The target was a Schlafen AlbA-2 domain-containing protein from Eubacteriales, possibly a single domain of it, and the binder was a 73-residue minibinder. All structures and effects on binding were computed, not measured, and may be mistaken.

Target sequence: MFDFQQISRYRENNRLEAKLATGGLPRSIWETYSAFANTYGGVILLGVEELPDHTLRVQGLLEPRELVDEFTALLQDPRVVSTNLLTPGDIQVLHVDGGDIVAITVPPAEQDQRPVYIGGDLARGSYRRSGDGDYHCTRAELNAMLGGRSH

Starting binder: SSVLNPAERAVYNRLIEQIFYAPSLEEAGQIIANAIRNGASKKVIKRLIQHATILIDIHLEAEEEEEGEEEEQ

Co-folded model of the target and the binder:
């Protein structure tokens, strides 16, 4: 099974993203939330560093619960995200390798919820996951998401 | 999706934590099966399955990438 106690076994991929976040909640978290929601879902790890050789290392968070509270509050704001897909508990504080990290599990959105967009801007704030990166949806991809619900 | 009440959230958080630390898919499946047998609410069980599916996909994708990285061209 995926085991966060062995985080060095994993690399970022189309379902796993690591963000250092030691200076607070990174703005890029919302791009990843949108990207995971619009593709396959995935896990965002906060307090985890991607090293130059692409291996992952636990850095640890000083105030993990404060980050959770900030993220949770922003999830409620439709100007931040078009849809909150998370239930309470999809955000876990884990003690790993002597440090605290946060694991956020973003489920794939239902077809009628897509595109999931950020910043109140469907055209510019919709993302999709490709490999280990988050990319703006193209106009064709947006049209497919919108049209695929209605035929 | 269904909103969990505070008691359901406490159960969900504990079981998801156990699933995160499960050494194998079989043990993760046993955690869910035991939750069903012990009478956890349908909302909790549905959410556990949804969450575990993402973790399984992460594990399976990591295995596929290792196999797909044979670089003898």
């Amino acid at each position: 099974m995926f085991d966060f106690q062995q985080i060095s076994r994993y690399r970022e991929n189309n379902r796993l993203e690591a963000k250092l976040a030691t200076g607070g909640l990174p703005r890029s978290i919302w791009e990843t939330y949108s990207a995971f929601a619009n593709t396959y879902g995935g896990v965002i790890l906060l307090g985890v560093e991607e090293l130059p050789d692409h291996t992952l290392r636990v850095q640890g968070l000083l105030e993990p619960r404060e980050l959770v509270d900030e993220f949770t509050a922003l999830l409620q704001d439709p100007r931040v995200v078009s849809t909150n897909l998370l239930t309470p508990g999809d955000i876990q504080v884990l003690h790993v390798d002597g440090g605290d990290i946060v694991a956020i599990t973003v489920p794939p959105a239902e077809q009628d919820q897509r595109p999931v967009y950020i910043g109140g801007d469907l055209a510019r704030g919709s993302y999709r996951r490709s490999g280990d990166g988050d990319y703006h949806c193209t106009r064709a991809e947006l049209n497919a998401m919108l049209g695929g619900r209605s035929h | 999706s269904s909103v969990l009440n505070p008691a359901e959230r406490a159960v969900y958080n504990r079981l998801i934590e156990q699933i995160f630390y499960a050494p194998s898919l079989e043990e993760a499946g046993q955690i869910i099966a035991n939750a069903i047998r012990n009478g956890a609410s349908k909302k909790v069980i549905k959410r556990l399955i949804q969450h575990a599916t993402i973790l399984i996909d992460i594990h399976l994708e990591a295995e596929e990438e290792e196999e797909g990285e044979e670089e003898e061209q």

The site combined the target's N-terminal residues (M1, F2, F4), nearby loops (Y10, R15, G42, T87 to D90) and a strand surface (V43, Q92, L94, A103, T105). The binder met it mainly through helices 1 and 3. Each change was made to the best design so far, called the reference, which at first was the starting binder.

## Round 1: I58H

I58, in binder helix 3, rested against target F2, R15 and V43. Following I58H, the binder was predicted to bind much more weakly. H58 could not be placed reliably, but a polar ring probably suited this largely nonpolar patch poorly. The change was dropped.

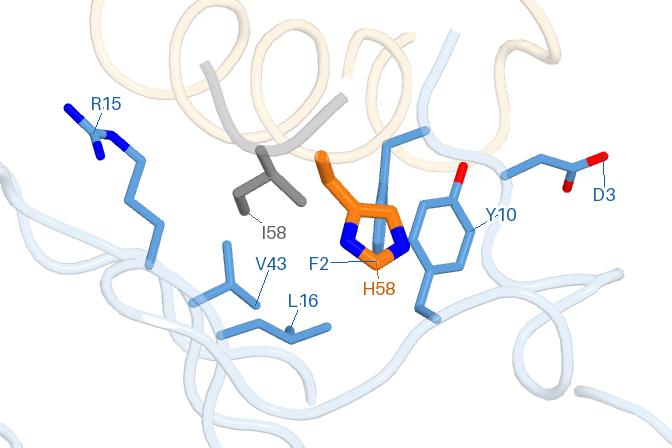
I58H laid onto the reference pose, with the old side chain in gray, the new one in orange and target residues, including F2, R15 and V43, in blue. Throughout, dashed lines are the polar contacts of just the one model drawn; only those that persist from model to model count as bonds in the text.

## Round 2: H51K

H51 of binder helix 3 lay against target T105 and hydrogen-bonded to it. After H51K, predicted affinity was about level with the reference.

K51 still touched T105 but traded the hydrogen bond for packing and a salt bridge with target D90. Elsewhere, binder Y21, L55 and H59 gained hydrogen bonds to the target's H95 backbone, F2 backbone and Y10, respectively. The extra contacts brought no clear benefit, and H51 stayed.

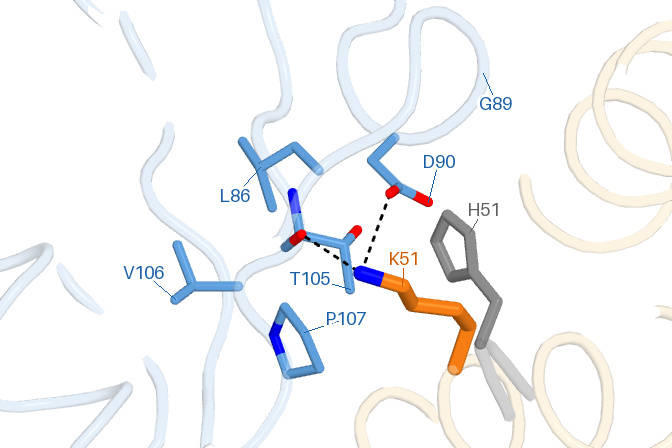
H51K with target residues including D90 and T105.

## Round 3: I58T

I58T shortened the binder side chain lying against target F2, R15 and V43. It was expected to weaken the complex, and the modelled pose was uncertain. Threonine branches like isoleucine but is smaller and carries a hydroxyl, so it likely offered too little nonpolar surface. I58 was kept.

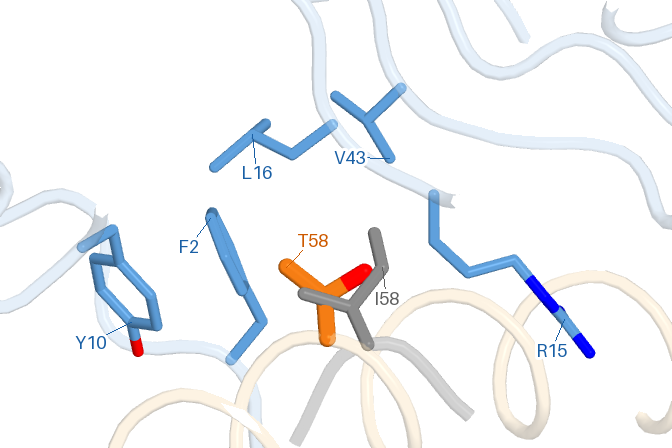
I58T among target F2, Y10, R15, L16 and V43.

## Round 4: P23L

P23, in the loop after binder helix 1, only grazed target M1. According to the prediction, the P23L variant bound far worse than the reference, and it was set aside. No dependable pose emerged. So faint a contact did not explain the loss, though leucine may have favored a different loop shape.

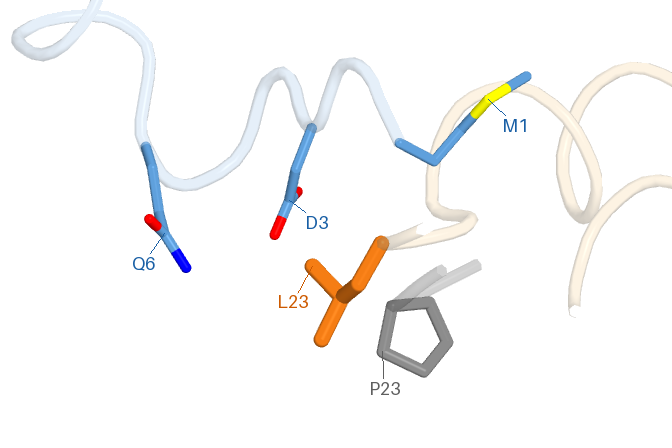
P23L laid onto the reference pose, with target M1, D3 and Q6.

## Round 5: S24M

S24, next along the binder loop, also made little contact with target M1. The S24M variant was predicted to be far less able to bind, and its placement was unresolved. Serine just ahead of a helix often stabilizes the first turn, a role methionine might have failed to fill. S24 stayed.

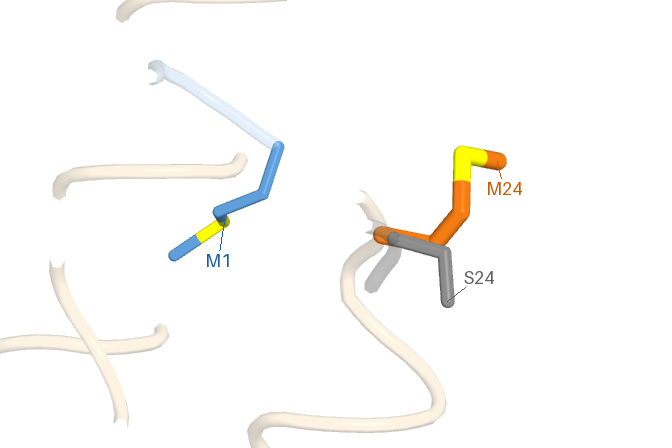
S24M laid onto the reference pose, beside target M1.

## Round 6: I58W

I58W put a large aromatic side chain where the binder's isoleucine met target F2, R15 and V43. Introducing it lowered predicted affinity and left no trustworthy pose. Tryptophan is largely nonpolar, so the loss suggested that size and shape mattered here too. The reference was unchanged.

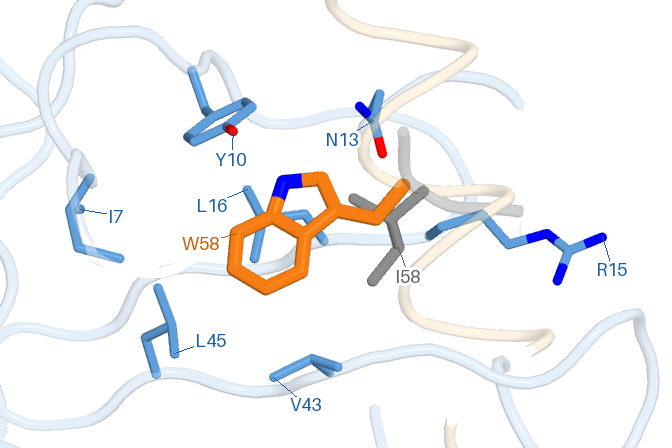
I58W with target residues including Y10, R15, L16 and V43.

## Round 7: E65L

E65, late in binder helix 3, scarcely reached target N13. Following E65L, the binder was predicted to bind more strongly.

L65 settled against target R11, and binder H59 gained packing with target F2. Arginine has a nonpolar stem beneath its charged tip, and leucine may have made use of that surface while also favoring the helix. E65L was carried forward into the new reference.

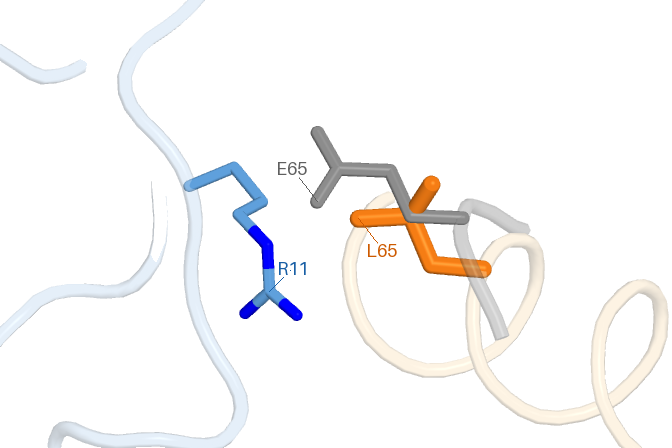
E65L beside target R11, with the old binder laid onto the new pose.

## Round 8: I58W

I58W was now applied to the binder carrying L65, in which I58 was surrounded by target F2, Y10, R15, L16 and V43. After this change, the binder showed a large loss in predicted affinity relative to the reference. The pose was again uncertain, and the indole was plausibly too bulky for the pocket. I58 remained.

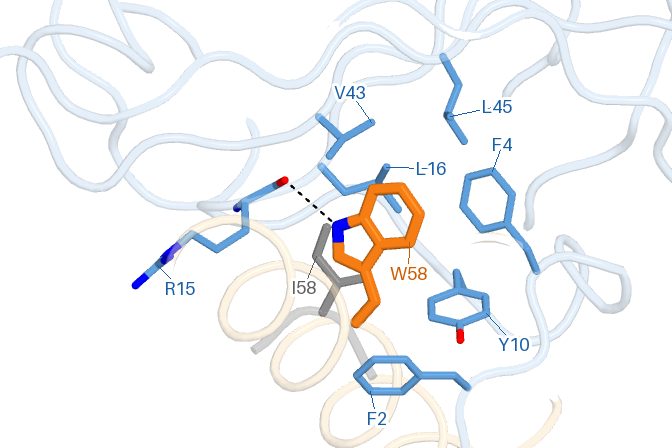
I58W with target residues including F2, F4, Y10, L16 and V43.

## Round 9: I54D

I54, a helical turn before binder I58, lay over target G41 and G42. I54D was expected to weaken the complex severely, and it was not kept.

D54 had no reliable placement. Glycines leave the backbone open to close packing, and burying a carboxylate against it would probably have cost favorable interactions with water.

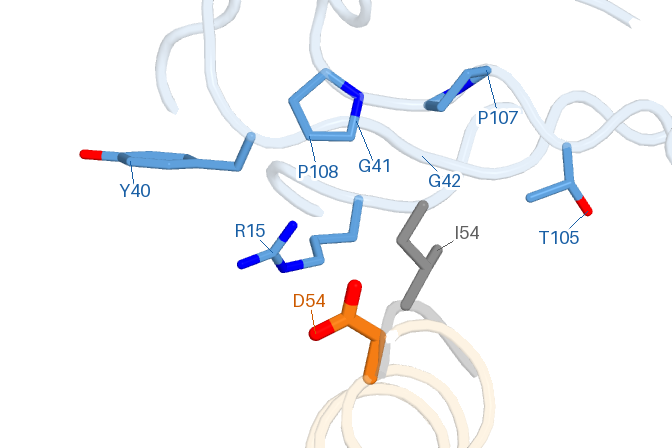
I54D laid onto the reference pose, near target Y40, G41, G42 and T105.

## Round 10: L55V

L55 of binder helix 3 leaned on target F2. According to the prediction, the L55V variant bound about as well as the reference. V55 still reached F2, which suggested that a somewhat smaller aliphatic side chain was enough for this aromatic contact. With no clear gain, L55 was retained.

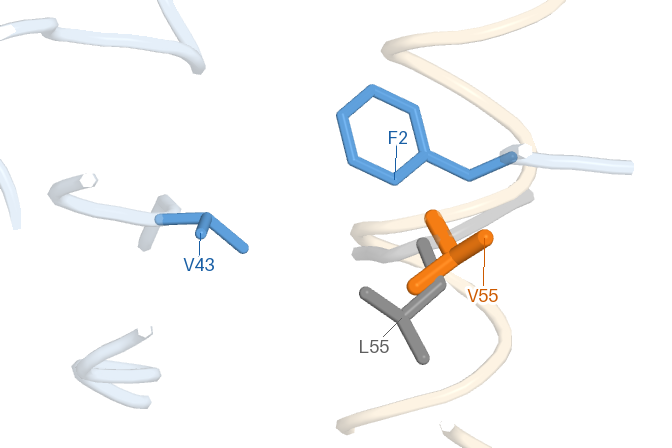
L55V with target F2 and V43.

## Round 11: I58F

I58F placed a phenyl ring at the binder position enclosed by target F2, Y10, R15, L16 and V43. The variant was predicted to be much less able to bind, and no convincing pose was found. A flat, rigid ring presumably could not match the fit of isoleucine, despite being nonpolar. The change was discarded.

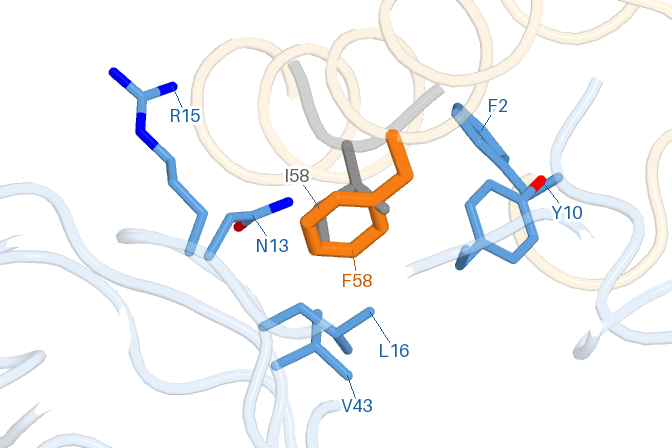
I58F among target F2, Y10, N13, R15, L16 and V43.

## Round 12: I54R

I54R put a long, positive side chain where the binder covered target G41 and G42. Introducing it sharply lowered computed affinity and left the pose in doubt. Both charges had now fared badly here, pointing to a need for compact nonpolar packing. I54 stayed.

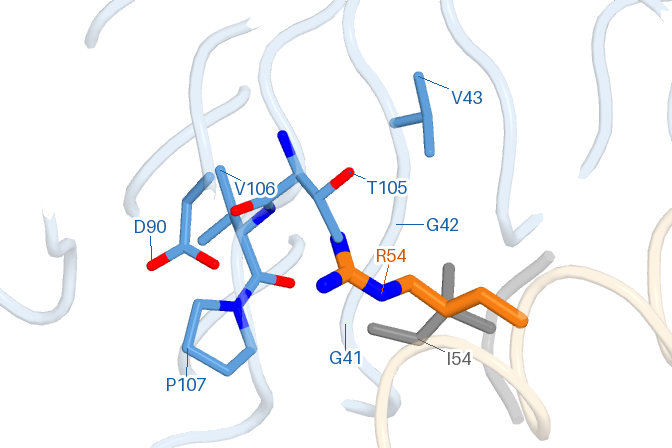
I54R laid onto the reference pose, near target G41, G42, D90 and T105.

## Round 13: P23K

In the current reference, binder loop residue P23 shared a backbone-to-backbone hydrogen bond with target M1. Following P23K, the binder was predicted to bind more strongly.

K23 itself held no consistent target contact. In binder helix 1, F20 gained packing with target A103, and Y21 with target F4 and L94, while binder L25 and H59 lost theirs with target M1 and F2, respectively. The loop may have let helix 1 settle differently. Since leucine had fared badly on the earlier reference, removing proline seemed insufficient, and lysine's compatibility with solvent may have mattered. P23K joined E65L in the reference.

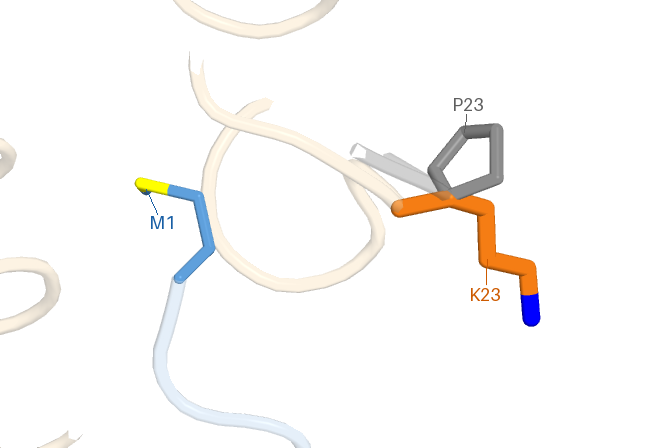
P23K beside target M1.

## Round 14: S24W

Binder S24, now following a lysine in the loop, still only brushed target M1. After S24W, predicted affinity fell far below that of the reference.

W24 made no more contact with M1 than serine had. Target F4 lost binder Y21 and met binder L55 instead, and binder I58 gained a backbone hydrogen bond to target N13. These shifts did not readily explain so large a loss. As with methionine, a bulky residue may have disturbed the loop. S24 was kept.

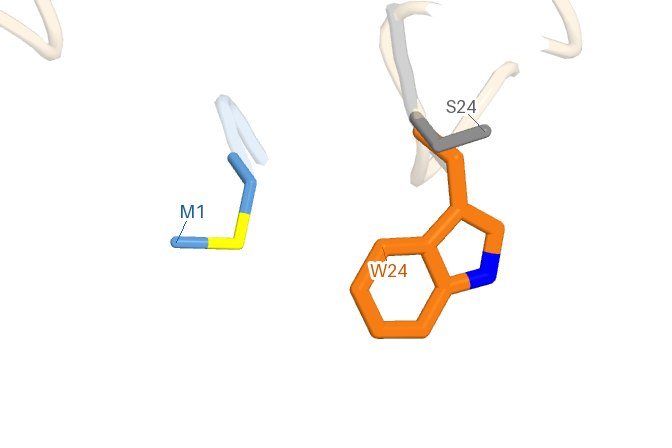
S24W beside target M1.

## Round 15: E61Q

E61 of binder helix 3 had formed a salt bridge with target R15 at the start, but in this reference it simply rested on target N13. E61Q was expected to strengthen the complex.

Q61 kept that packing and added hydrogen bonds to target N13 and N14. An amide can both donate and accept hydrogen bonds, whereas a carboxylate only accepts, which likely made glutamine the better partner for these asparagines. E61Q was carried forward.

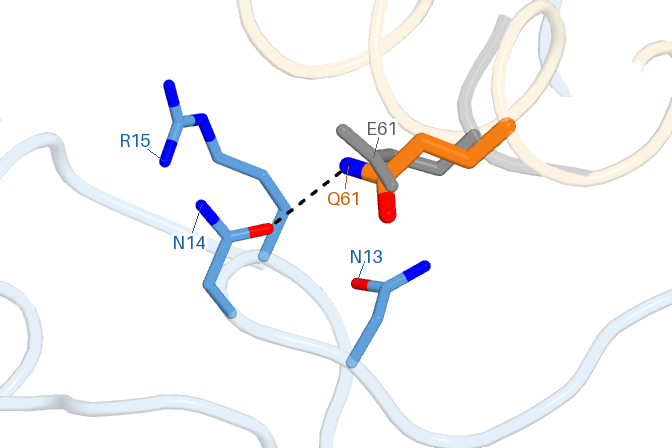
E61Q with target N13, N14 and R15.

## Round 16: I16A

I16, in binder helix 1, sat against target G89. According to the prediction, the I16A variant bound better than the reference.

A16 hardly reached G89, but binder N13 gained packing with target P88, and binder I54 with target T105. Binder Y21 lost its contact with target F4, and the hydrogen bonds from binder H51 to target T105 and between the backbones of binder L55 and target F2 disappeared. This mixed exchange left the cause unclear, though a small, helix-favoring alanine may have eased the approach to the target loop. I16A entered the reference.

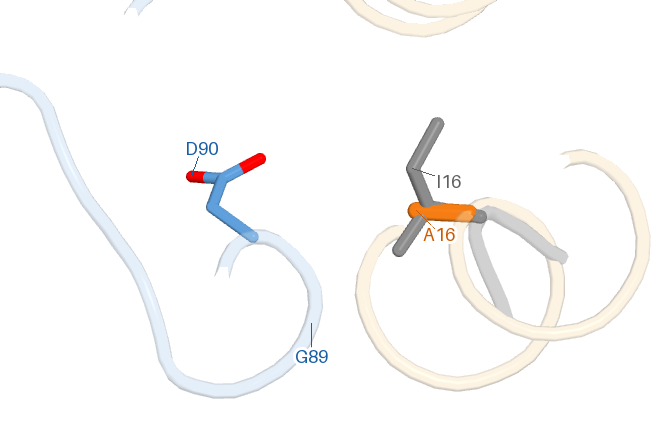
I16A with target G89 and D90.

## Round 17: I54L

Binder I54 now touched target G41, G42 and T105. The I54L variant was predicted to be less able to bind.

L54 stayed on the glycines but lost T105, and binder R47 lost its hydrogen bond to the backbone of target L85. Leucine matches isoleucine in size but branches farther from the backbone, so the fit apparently depended on shape. I54 was retained.

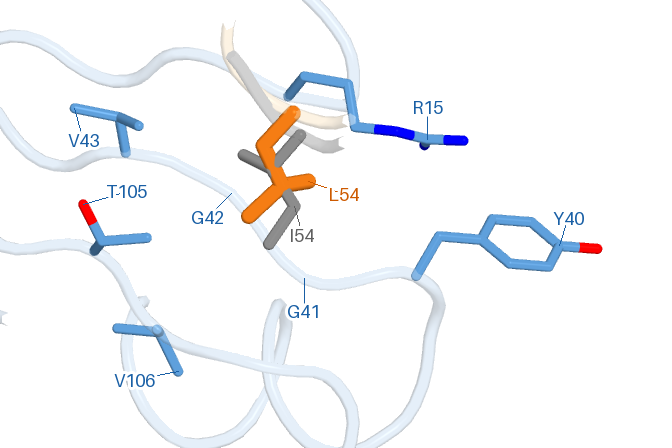
I54L with target residues including G41, G42 and T105.

## Round 18: E63V

E63, in binder helix 3, made only glancing contact with target R9. Introducing E63V kept predicted affinity about the same. V63 was equally peripheral, so neither the charge nor the nonpolar surface seemed to matter much here. The change was not adopted.

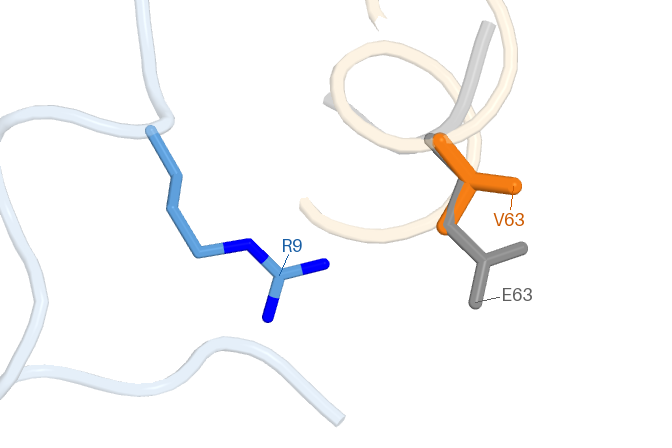
E63V beside target R9.

## The resulting design

The best design was the reference set in round 16, carrying I16A+P23K+E61Q+E65L. It was predicted to bind far better than the starting binder, and its interface was modelled with confidence.

Final binder: SSVLNPAERAVYNRLAEQIFYAKSLEEAGQIIANAIRNGASKKVIKRLIQHATILIDIHLQAEELEEGEEEEQ

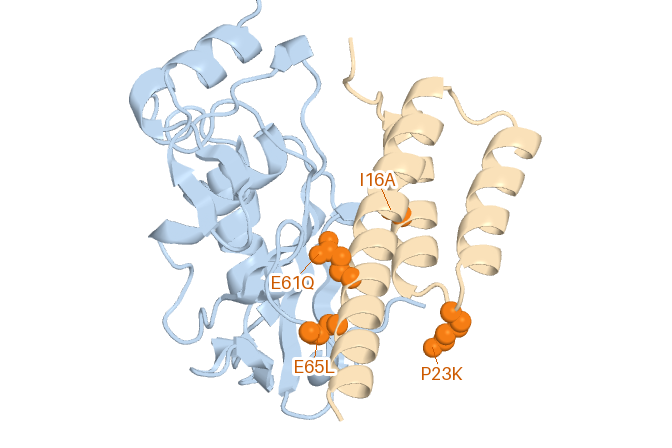
The whole final complex, with the target in pale blue, the binder in pale orange and the side chains changed by I16A+P23K+E61Q+E65L as orange spheres.

## What the predictions favored

The predictions favored an interface centered on binder helix 3, with isoleucine at both 54 and 58. I54 covered target G41, G42 and T105, while I58 filled the space among target F2, Y10, R15, L16 and V43. Farther along, they favored a neutral amide at binder position 61 for target N13 and N14, and leucine at 65 for target R11. Binder positions 51, 55 and 63 tolerated the replacements tried.

On helix 1, they favored a small residue at 16, facing target G89. In the final model, binder F20 lay against target F4, Q92, L94 and A103, and salt bridges joined binder K46, R47, D57, E66 and E69 to target E110, D90, R15, R9 and R11, respectively, though none of these binder residues was varied. In the binder loop, serine was preferred at 24 and lysine at 23, whose backbone hydrogen-bonded to target M1 in the final model.

The changes to avoid in the binder, by these predictions, were polar or aromatic residues at 58, charge or even altered branching at 54, and large nonpolar side chains at 23 and 24.